A proline at the start of a short helix is the landmark of this site on the effector-associated domain EAD1-containing protein from Pseudomonadota. The binder is a nanobody of 125 residues. All structures here are computed, and every statement about binding comes from a prediction rather than a measurement.

Target sequence: MPPQDPWAALESALIEVYPFGPRDQEIWSRAGGDLSRLEFHSTGQAAWHSALRKLKQGGGGRSITFAALLKTALEDFSNHPILAAIQAP

Starting nanobody: QVQLVESGGGLVQAGGSLRLACIASGRTDGVINNAWFRQAPGKEREFVAAIIFSTGSAYYGESVKGRFTISRDNAKNTVYLQMNRLKPEDTAVYFCAALKLYTGSSGRRGSILFWGQGTQVTVSS

Structure prediction before any mutation:
Amino acid sequence: MPPQDPWAALESALIEVYPFGPRDQEIWSRAGGDLSRLEFHSTGQAAWHSALRKLKQGGGGRSITFAALLKTALEDFSNHPILAAIQAP
Amino acid sequence: QVQLVESGGGLVQAGGSLRLACIASGRTDGVINNAWFRQAPGKEREFVAAIIFSTGSAYYGESVKGRFTISRDNAKNTVYLQMNRLKPEDTAVYFCAALKLYTGSSGRRGSILFWGQGTQVTVSS
């Protein structure tokens, strides 16, 4: 059984519900991020992986955090079982 | 619109195993993940496990991590919960849930969680 990682769980859930990446539904900006700080990627999966790596390093915009992104996603998808179960690190 | 039927529940002794199945039917286009929840008498419903269809990634509640495994048979619209090393505190009604995405009237995407009727799991000491 692989170890449970909240970053990996968040990434997988965000790819599901925002398949076009951090720009999708303006989720990154609404969570306090700045899209200009993110690298271009041709798929939503790659864009999310890159964005979350940058967020883990403290980047991606002035106010965005793991908790802010999770909260914003739950406002859109309040009944999502994985998003609701994730504990912020 | 989405119908879920659980099976595989029953009575088992502590230390034993059970495998639950959740079969989805109906308008399953847009279903993106399944979850298992459980509810024991007098307690709040508890998250057990979830699987994301697109990646196969799984997430588990702390009380079951390492003992339970969620998996999916893509060809059959069926999700399984393998429950090993069962304890009396695992006794509960187990519910399958499926999350379906839709686009709302404003163009904003949302989701609906559909529920099965549940299957009883009883673990005797």

Residues are numbered sequentially along each chain, not by an antibody scheme. The proline is target P81, which the starting binder surrounds with N33, A35, F37, F47 and L99. Binder CDR2 lies against target A9, S12, E16 and I82, while CDR3 runs past F77 and N79 and reaches D24. Each mutant is compared with the working design, the best so far, which is initially the starting nanobody.

## Mutant 1: N33F+T55V

Once N33F+T55V is made, the binder is predicted to grip the target more loosely than the starting design does. In CDR1, N33 hydrogen-bonds to target E16 and H80. Phenylalanine rests against H80 and P81 but cannot form those bonds, a plausible cost. V55 in CDR2 only grazes target S12, and the effects of the two edits cannot be separated.

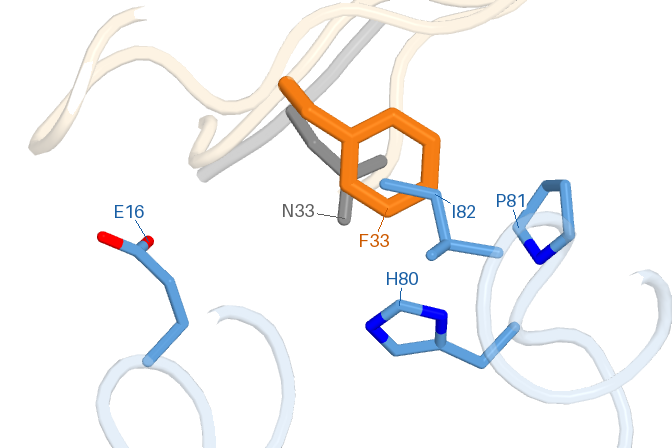
N33F beside target E16, H80, P81 and I82, with the old side chain gray, the new one orange and target residues blue. Here and below, any dashes link polar atoms that lie close in one sampled model; some don't hold up in repeat predictions, and the text doesn't count them.

## Mutant 2: L99I

The L99I mutant is predicted to bind much worse. L99 in CDR3 lies against target N79, H80 and P81, whereas the mutant yields no reliable model of the complex. Isoleucine is similarly hydrophobic but branches next to the backbone, a shape that may fit poorly here.

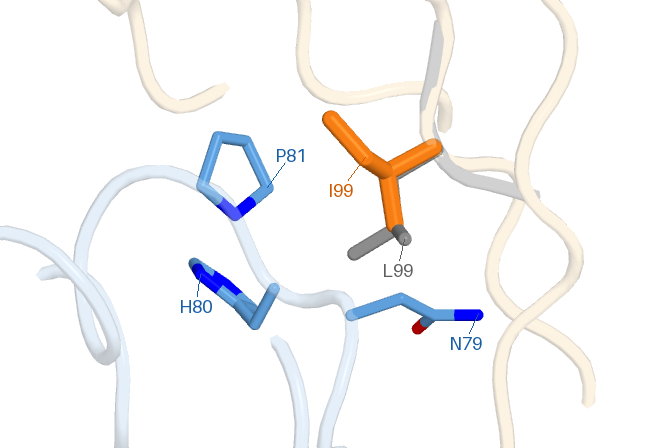
L99I laid onto the earlier design's pose, with target N79, H80 and P81.

## Mutant 3: L99Q+L101M

L99Q+L101M gives a large loss in predicted affinity. Binder Q99 hydrogen-bonds to target N79 and H80 but leaves P81, while M101 keeps leucine's contact with target F77 and adds V17. The new polar bonds may be a poor exchange for nonpolar cover on the proline, though either edit could be responsible.

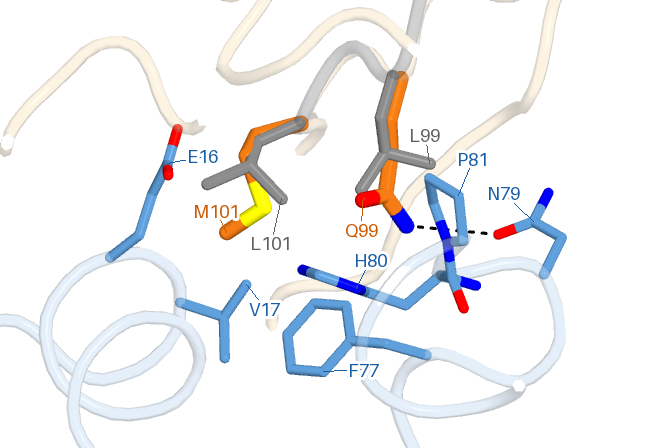
L99Q+L101M with target V17, F77, N79, H80 and P81.

## Mutant 4: S54V

With S54V, the binder is expected to grip the target far more tightly. S54 in CDR2 has no consistent contact, whereas valine sits against target E16. Its neighbor T55 now touches target S12 and I15 and hydrogen-bonds to S12. The branched side chain may help settle the loop against this helix. This mutant becomes the working design.

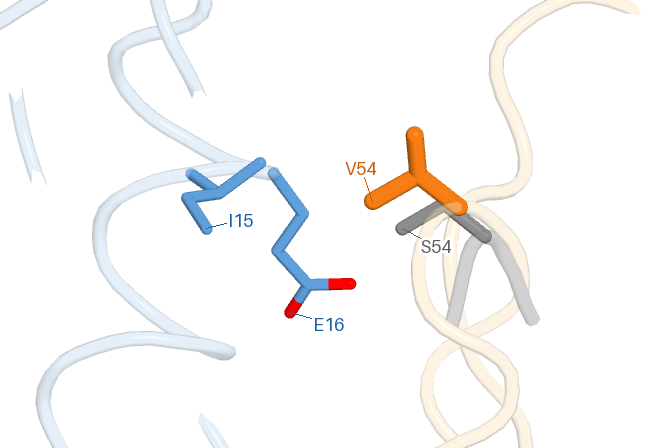
S54V with target I15 and E16.

## Mutant 5: R109Q

The R109Q mutant binds much worse in the prediction. R109 in CDR3 forms a salt bridge with target D24, hydrogen-bonds to the V17 backbone and lies along Q25 and F77, with its own backbone also bonded to Q25. Glutamine, shorter and neutral, merely brushes Q25, D76 and F77. The site appears to need arginine's reach and charge.

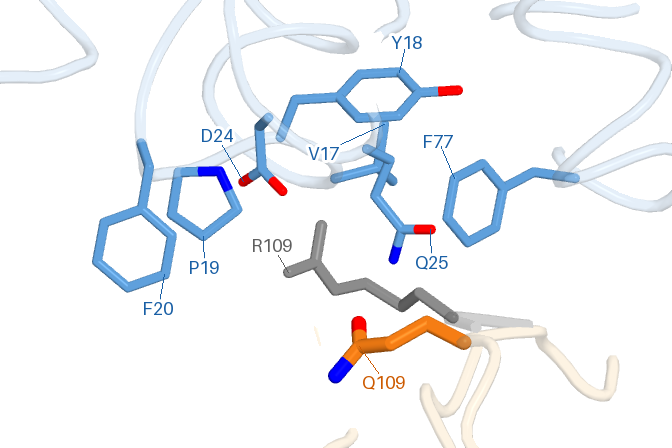
R109Q with target V17, D24, Q25 and F77.

## Mutant 6: L99V+L113V

For L99V+L113V, the computed result is a large drop in affinity. Both CDR3 side chains become shorter. V99 keeps target H80 and P81 but loses N79, while V113 touches N79 and P81. Binder A35 and F47 also come away from P81, suggesting that the fit around the proline is disturbed. Neither edit is tested alone.

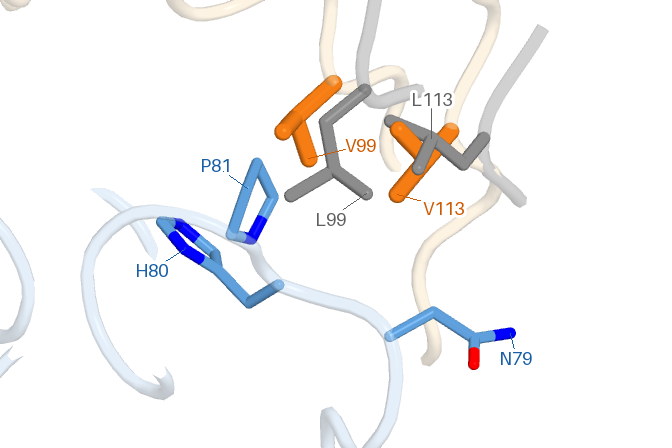
L99V+L113V with target N79, H80 and P81.

## Mutant 7: R108Y

After R108Y, the modelled grip is much looser than the working design's. R108 in CDR3 sits near target R30, so removing its charge might relieve repulsion. The tyrosine mutant, however, has no dependable placement on the target, and the contacts do not explain the loss.

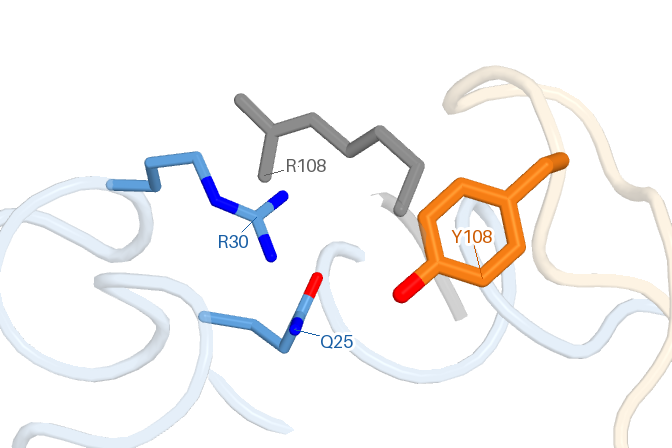
R108Y laid onto the earlier design's pose, with target Q25 and R30.

## Mutant 8: L101S+L113D

The L101S+L113D mutant is predicted to bind about as well as the working design. Binder L101 touches target V17 and F77, whereas serine only skims F77. D113 retains leucine's contact with target N79. Both CDR3 positions seem to tolerate these small polar residues, at least together. The edits are not carried forward.

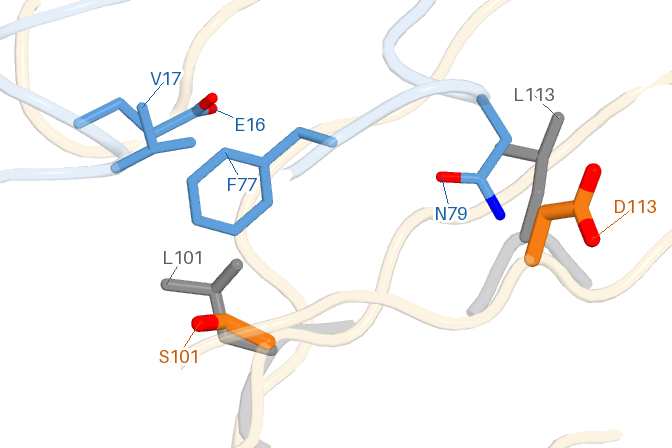
L101S+L113D with target V17, F77 and N79.

## Mutant 9: L99Y

L99Y brings a steep fall in predicted affinity. Leucine's contacts with target N79, H80 and P81 give way to a complex that cannot be modelled with confidence. Tyrosine's hydroxyl would be costly to bury without a partner, but that explanation remains conjecture.

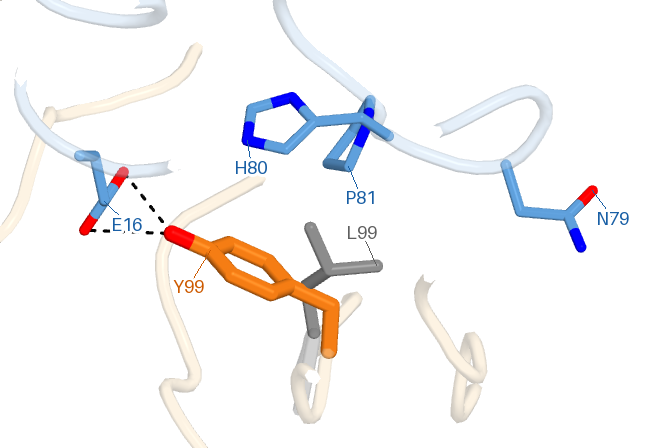
L99Y with target E16, N79, H80 and P81.

## Mutant 10: F53W+R108Y

Once F53W+R108Y is made, the binder is expected to hold the target far more loosely. F53 in CDR2 makes only glancing contact with target E16, and binder R108 lies near target R30. No trustworthy pose emerges for the mutant. R108Y alone does the same, so little can be inferred about the tryptophan.

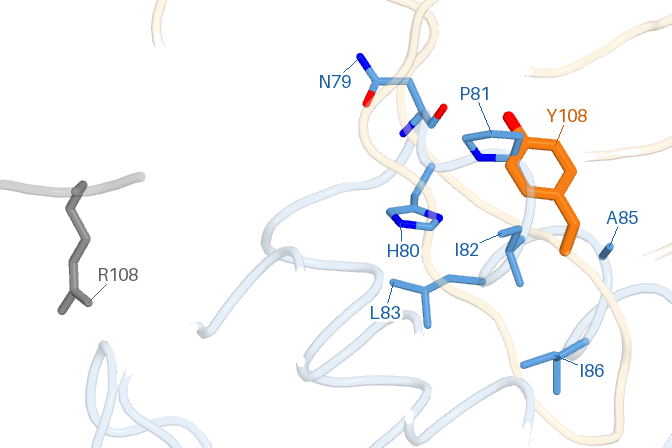
R108Y laid onto the earlier design's pose, with target residues including N79, H80, P81 and I82.

## Mutant 11: Y59W+L101N

The Y59W+L101N mutant is computed to bind much worse. Y59 in CDR2 hydrogen-bonds to target S12 and the A8 backbone. Tryptophan lacks the hydroxyl and loses both bonds, keeping A9 and I82 while shifting toward Q4 and P6. Binder N101 gives up target V17 and only brushes E16 and F77. Since serine at 101 is tolerated in mutant 8, Y59W is the likelier cause, though it is not isolated.

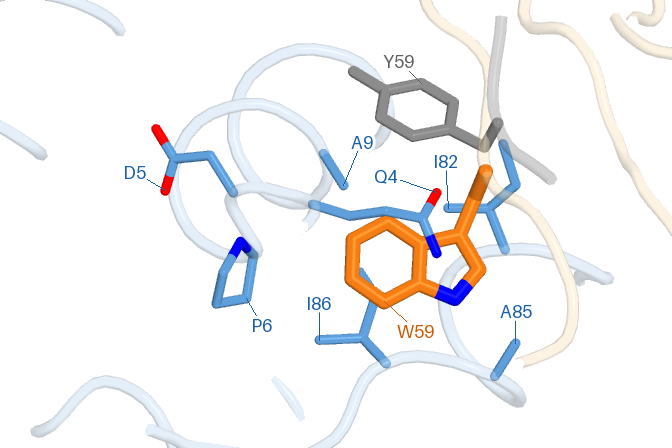
Y59W with target Q4, P6, A9 and I82.

## Mutant 12: L101F

L101F amounts to a large loss in modelled affinity. Binder F101 touches target V17 and F77, just as leucine does, so the contacts offer no explanation. The rigid ring may be hard to accommodate at this point in CDR3.

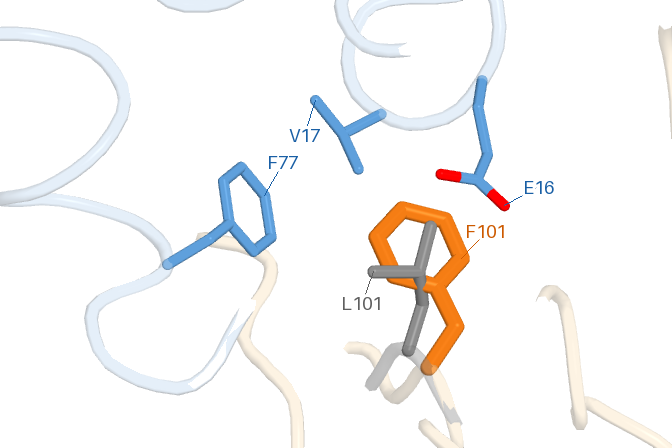
L101F with target E16, V17 and F77.

## Mutant 13: G110R+I112T

With G110R+I112T, the binder is predicted to grip more tightly than the working design does. G110 in CDR3 only grazes target D76 and F77, whereas arginine reaches a hydrogen bond with the E75 backbone. Its positive charge may also suit this acidic stretch. Binder T112, like the isoleucine, hardly meets target N79. The gain belongs to the pair, and both edits join the working design.

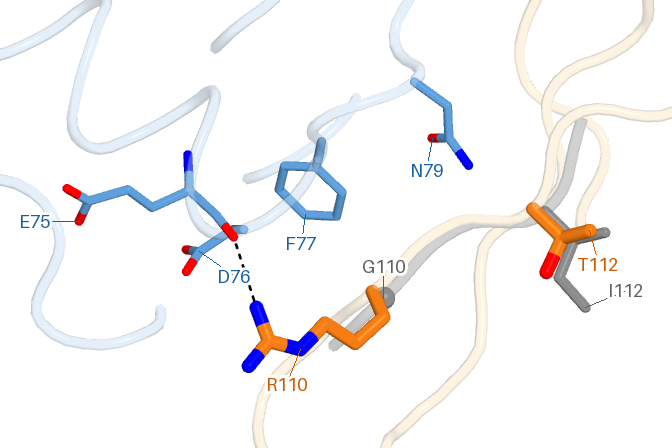
G110R+I112T with target E75, D76, F77 and N79.

## Mutant 14: R109S

The R109S mutant is expected to bind much worse. Binder S109 retains contact with target F77 but loses the salt bridge to D24 and the hydrogen bonds to V17 and Q25. New bonds from binder Y59 to target A8 and S12 do not compensate. As with glutamine, a shorter neutral residue seems unable to replace arginine.

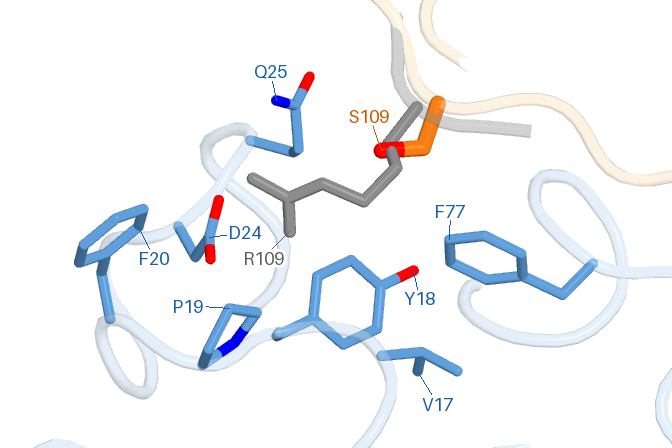
R109S with target V17, D24, Q25 and F77.

## Mutant 15: A58I+R109I

For A58I+R109I, predicted affinity falls sharply. A58 in CDR2 has only marginal contact with target Q4, and the mutant cannot be placed reliably. Isoleucine at binder 109 offers neither a charge for target D24 nor a side-chain donor for the V17 backbone. That could account for the loss, leaving the effect of A58I unknown.

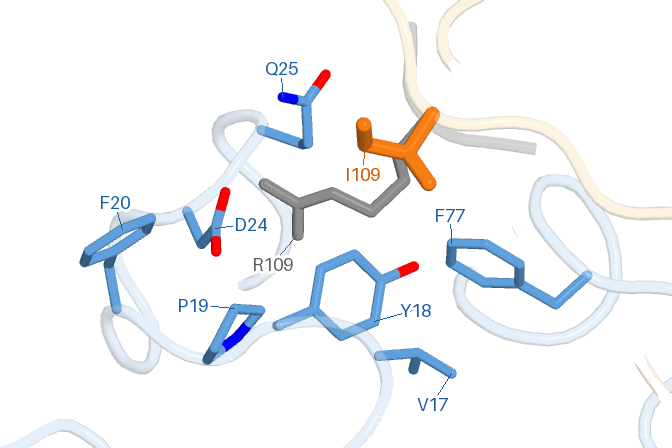
R109I with target V17, D24, Q25 and F77.

## Mutant 16: I32T+L99F

After I32T+L99F, the modelled grip is tighter than the working design's. T32 in CDR1 keeps isoleucine's contact with target E16 and adds a hydrogen bond to it. Binder F99 retains target N79, H80 and P81 and extends to E16, V17 and F77. Its ring appears to fill the space between helix and loop without bringing tyrosine's hydroxyl. The gain comes even though binder R110 loses its bond to target E75. Neither edit is isolated, and both enter the working design.

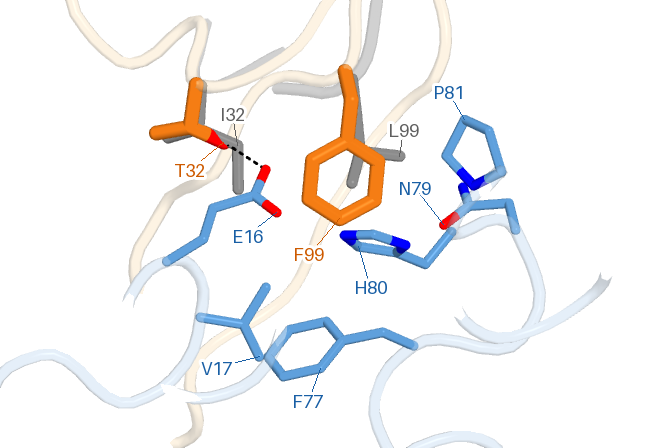
I32T+L99F with target E16, V17, F77, N79, H80 and P81.

## Mutant 17: N33F

The N33F mutant is predicted to bind much worse. Binder F33 touches target E16, H80 and P81 but forfeits asparagine's hydrogen bonds to E16 and H80. Binder A35 and F47 also lose P81. With the edit now isolated, the result supports the inference from mutant 1 that this position needs a compact polar side chain.

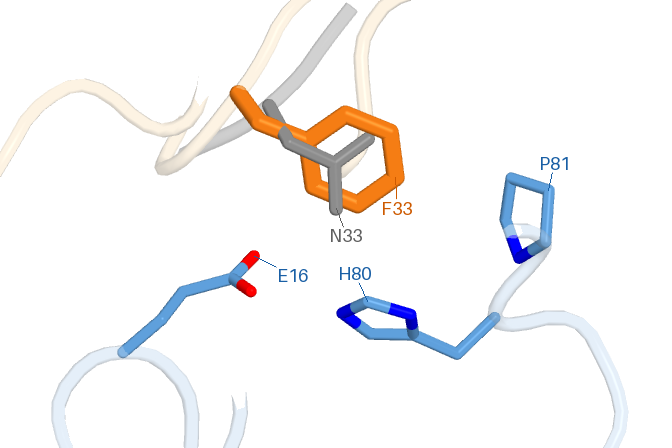
N33F with target E16, H80 and P81.

## Mutant 18: F99W+L101F

F99W+L101F gives a loss in computed affinity. Binder W99 keeps phenylalanine's contacts and adds a hydrogen bond to target N79, while F101 stays against target V17 and F77. The backbone bond from binder R109 to target Q25 disappears, perhaps because the larger residues shift CDR3. L101F is unfavorable alone in mutant 12, so the loss cannot be assigned to tryptophan.

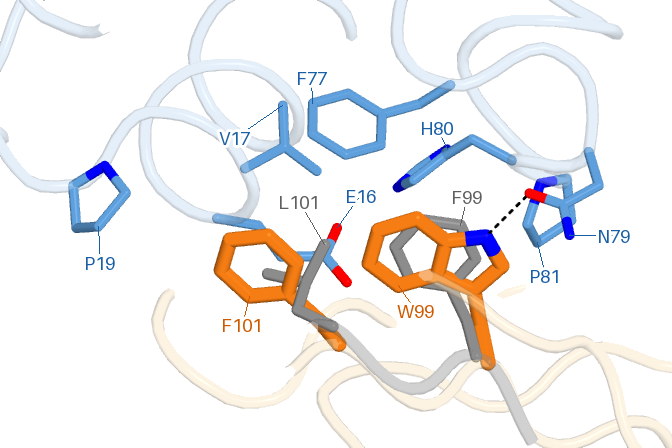
F99W+L101F with target E16, V17, F77, N79, H80 and P81.

## The final design

Mutant 16 is the best design overall. It carries I32T+S54V+L99F+G110R+I112T and is predicted to bind far better than the starting nanobody, with a confidently modelled interface.

Final nanobody: QVQLVESGGGLVQAGGSLRLACIASGRTDGVTNNAWFRQAPGKEREFVAAIIFVTGSAYYGESVKGRFTISRDNAKNTVYLQMNRLKPEDTAVYFCAAFKLYTGSSGRRRSTLFWGQGTQVTVSS

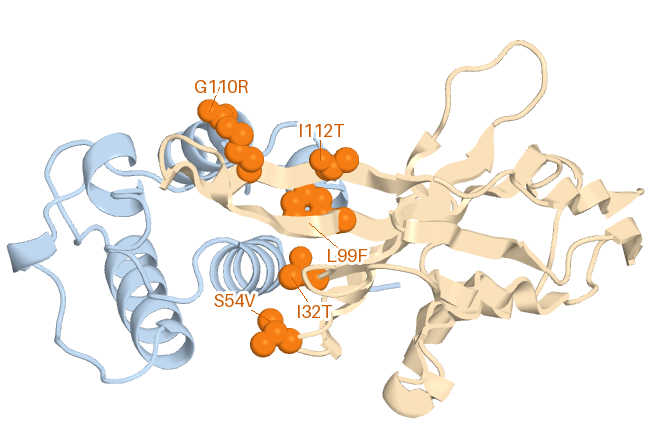
The whole final complex, with the target pale blue, the binder pale orange and side chains that differ from the start as orange spheres.

## What the target wants from a binder

The predictions favor nonpolar cover over target P81 and I82, supplied by binder A35, F37, F47, A50, I52 and Y59, together with position 99. There, leucine serves, and phenylalanine, introduced with T32, reaches across to target V17 and F77. Around target E16, the favored arrangement combines hydrogen bonds from binder N33 and T32 with contact from V54, the only edit that gives a predicted gain alone. Binder 109 appears to need arginine, long and positive enough to pair with target D24 while bonding to the V17 backbone. R110 and T112 are favored as a pair, although neither makes a steady contact in the final model.

On the binder, the predictions argue against replacing R109, against phenylalanine at 33 or 101, against isoleucine or tyrosine at 99, and against tyrosine at 108. Valine or glutamine at 99 and tryptophan at 59 are also suspect, though each is seen only with another edit. Small polar residues are tolerated together at 101 and 113, but this target appears to want a close nonpolar fit at its proline, with polar partners kept for E16, H80 and D24.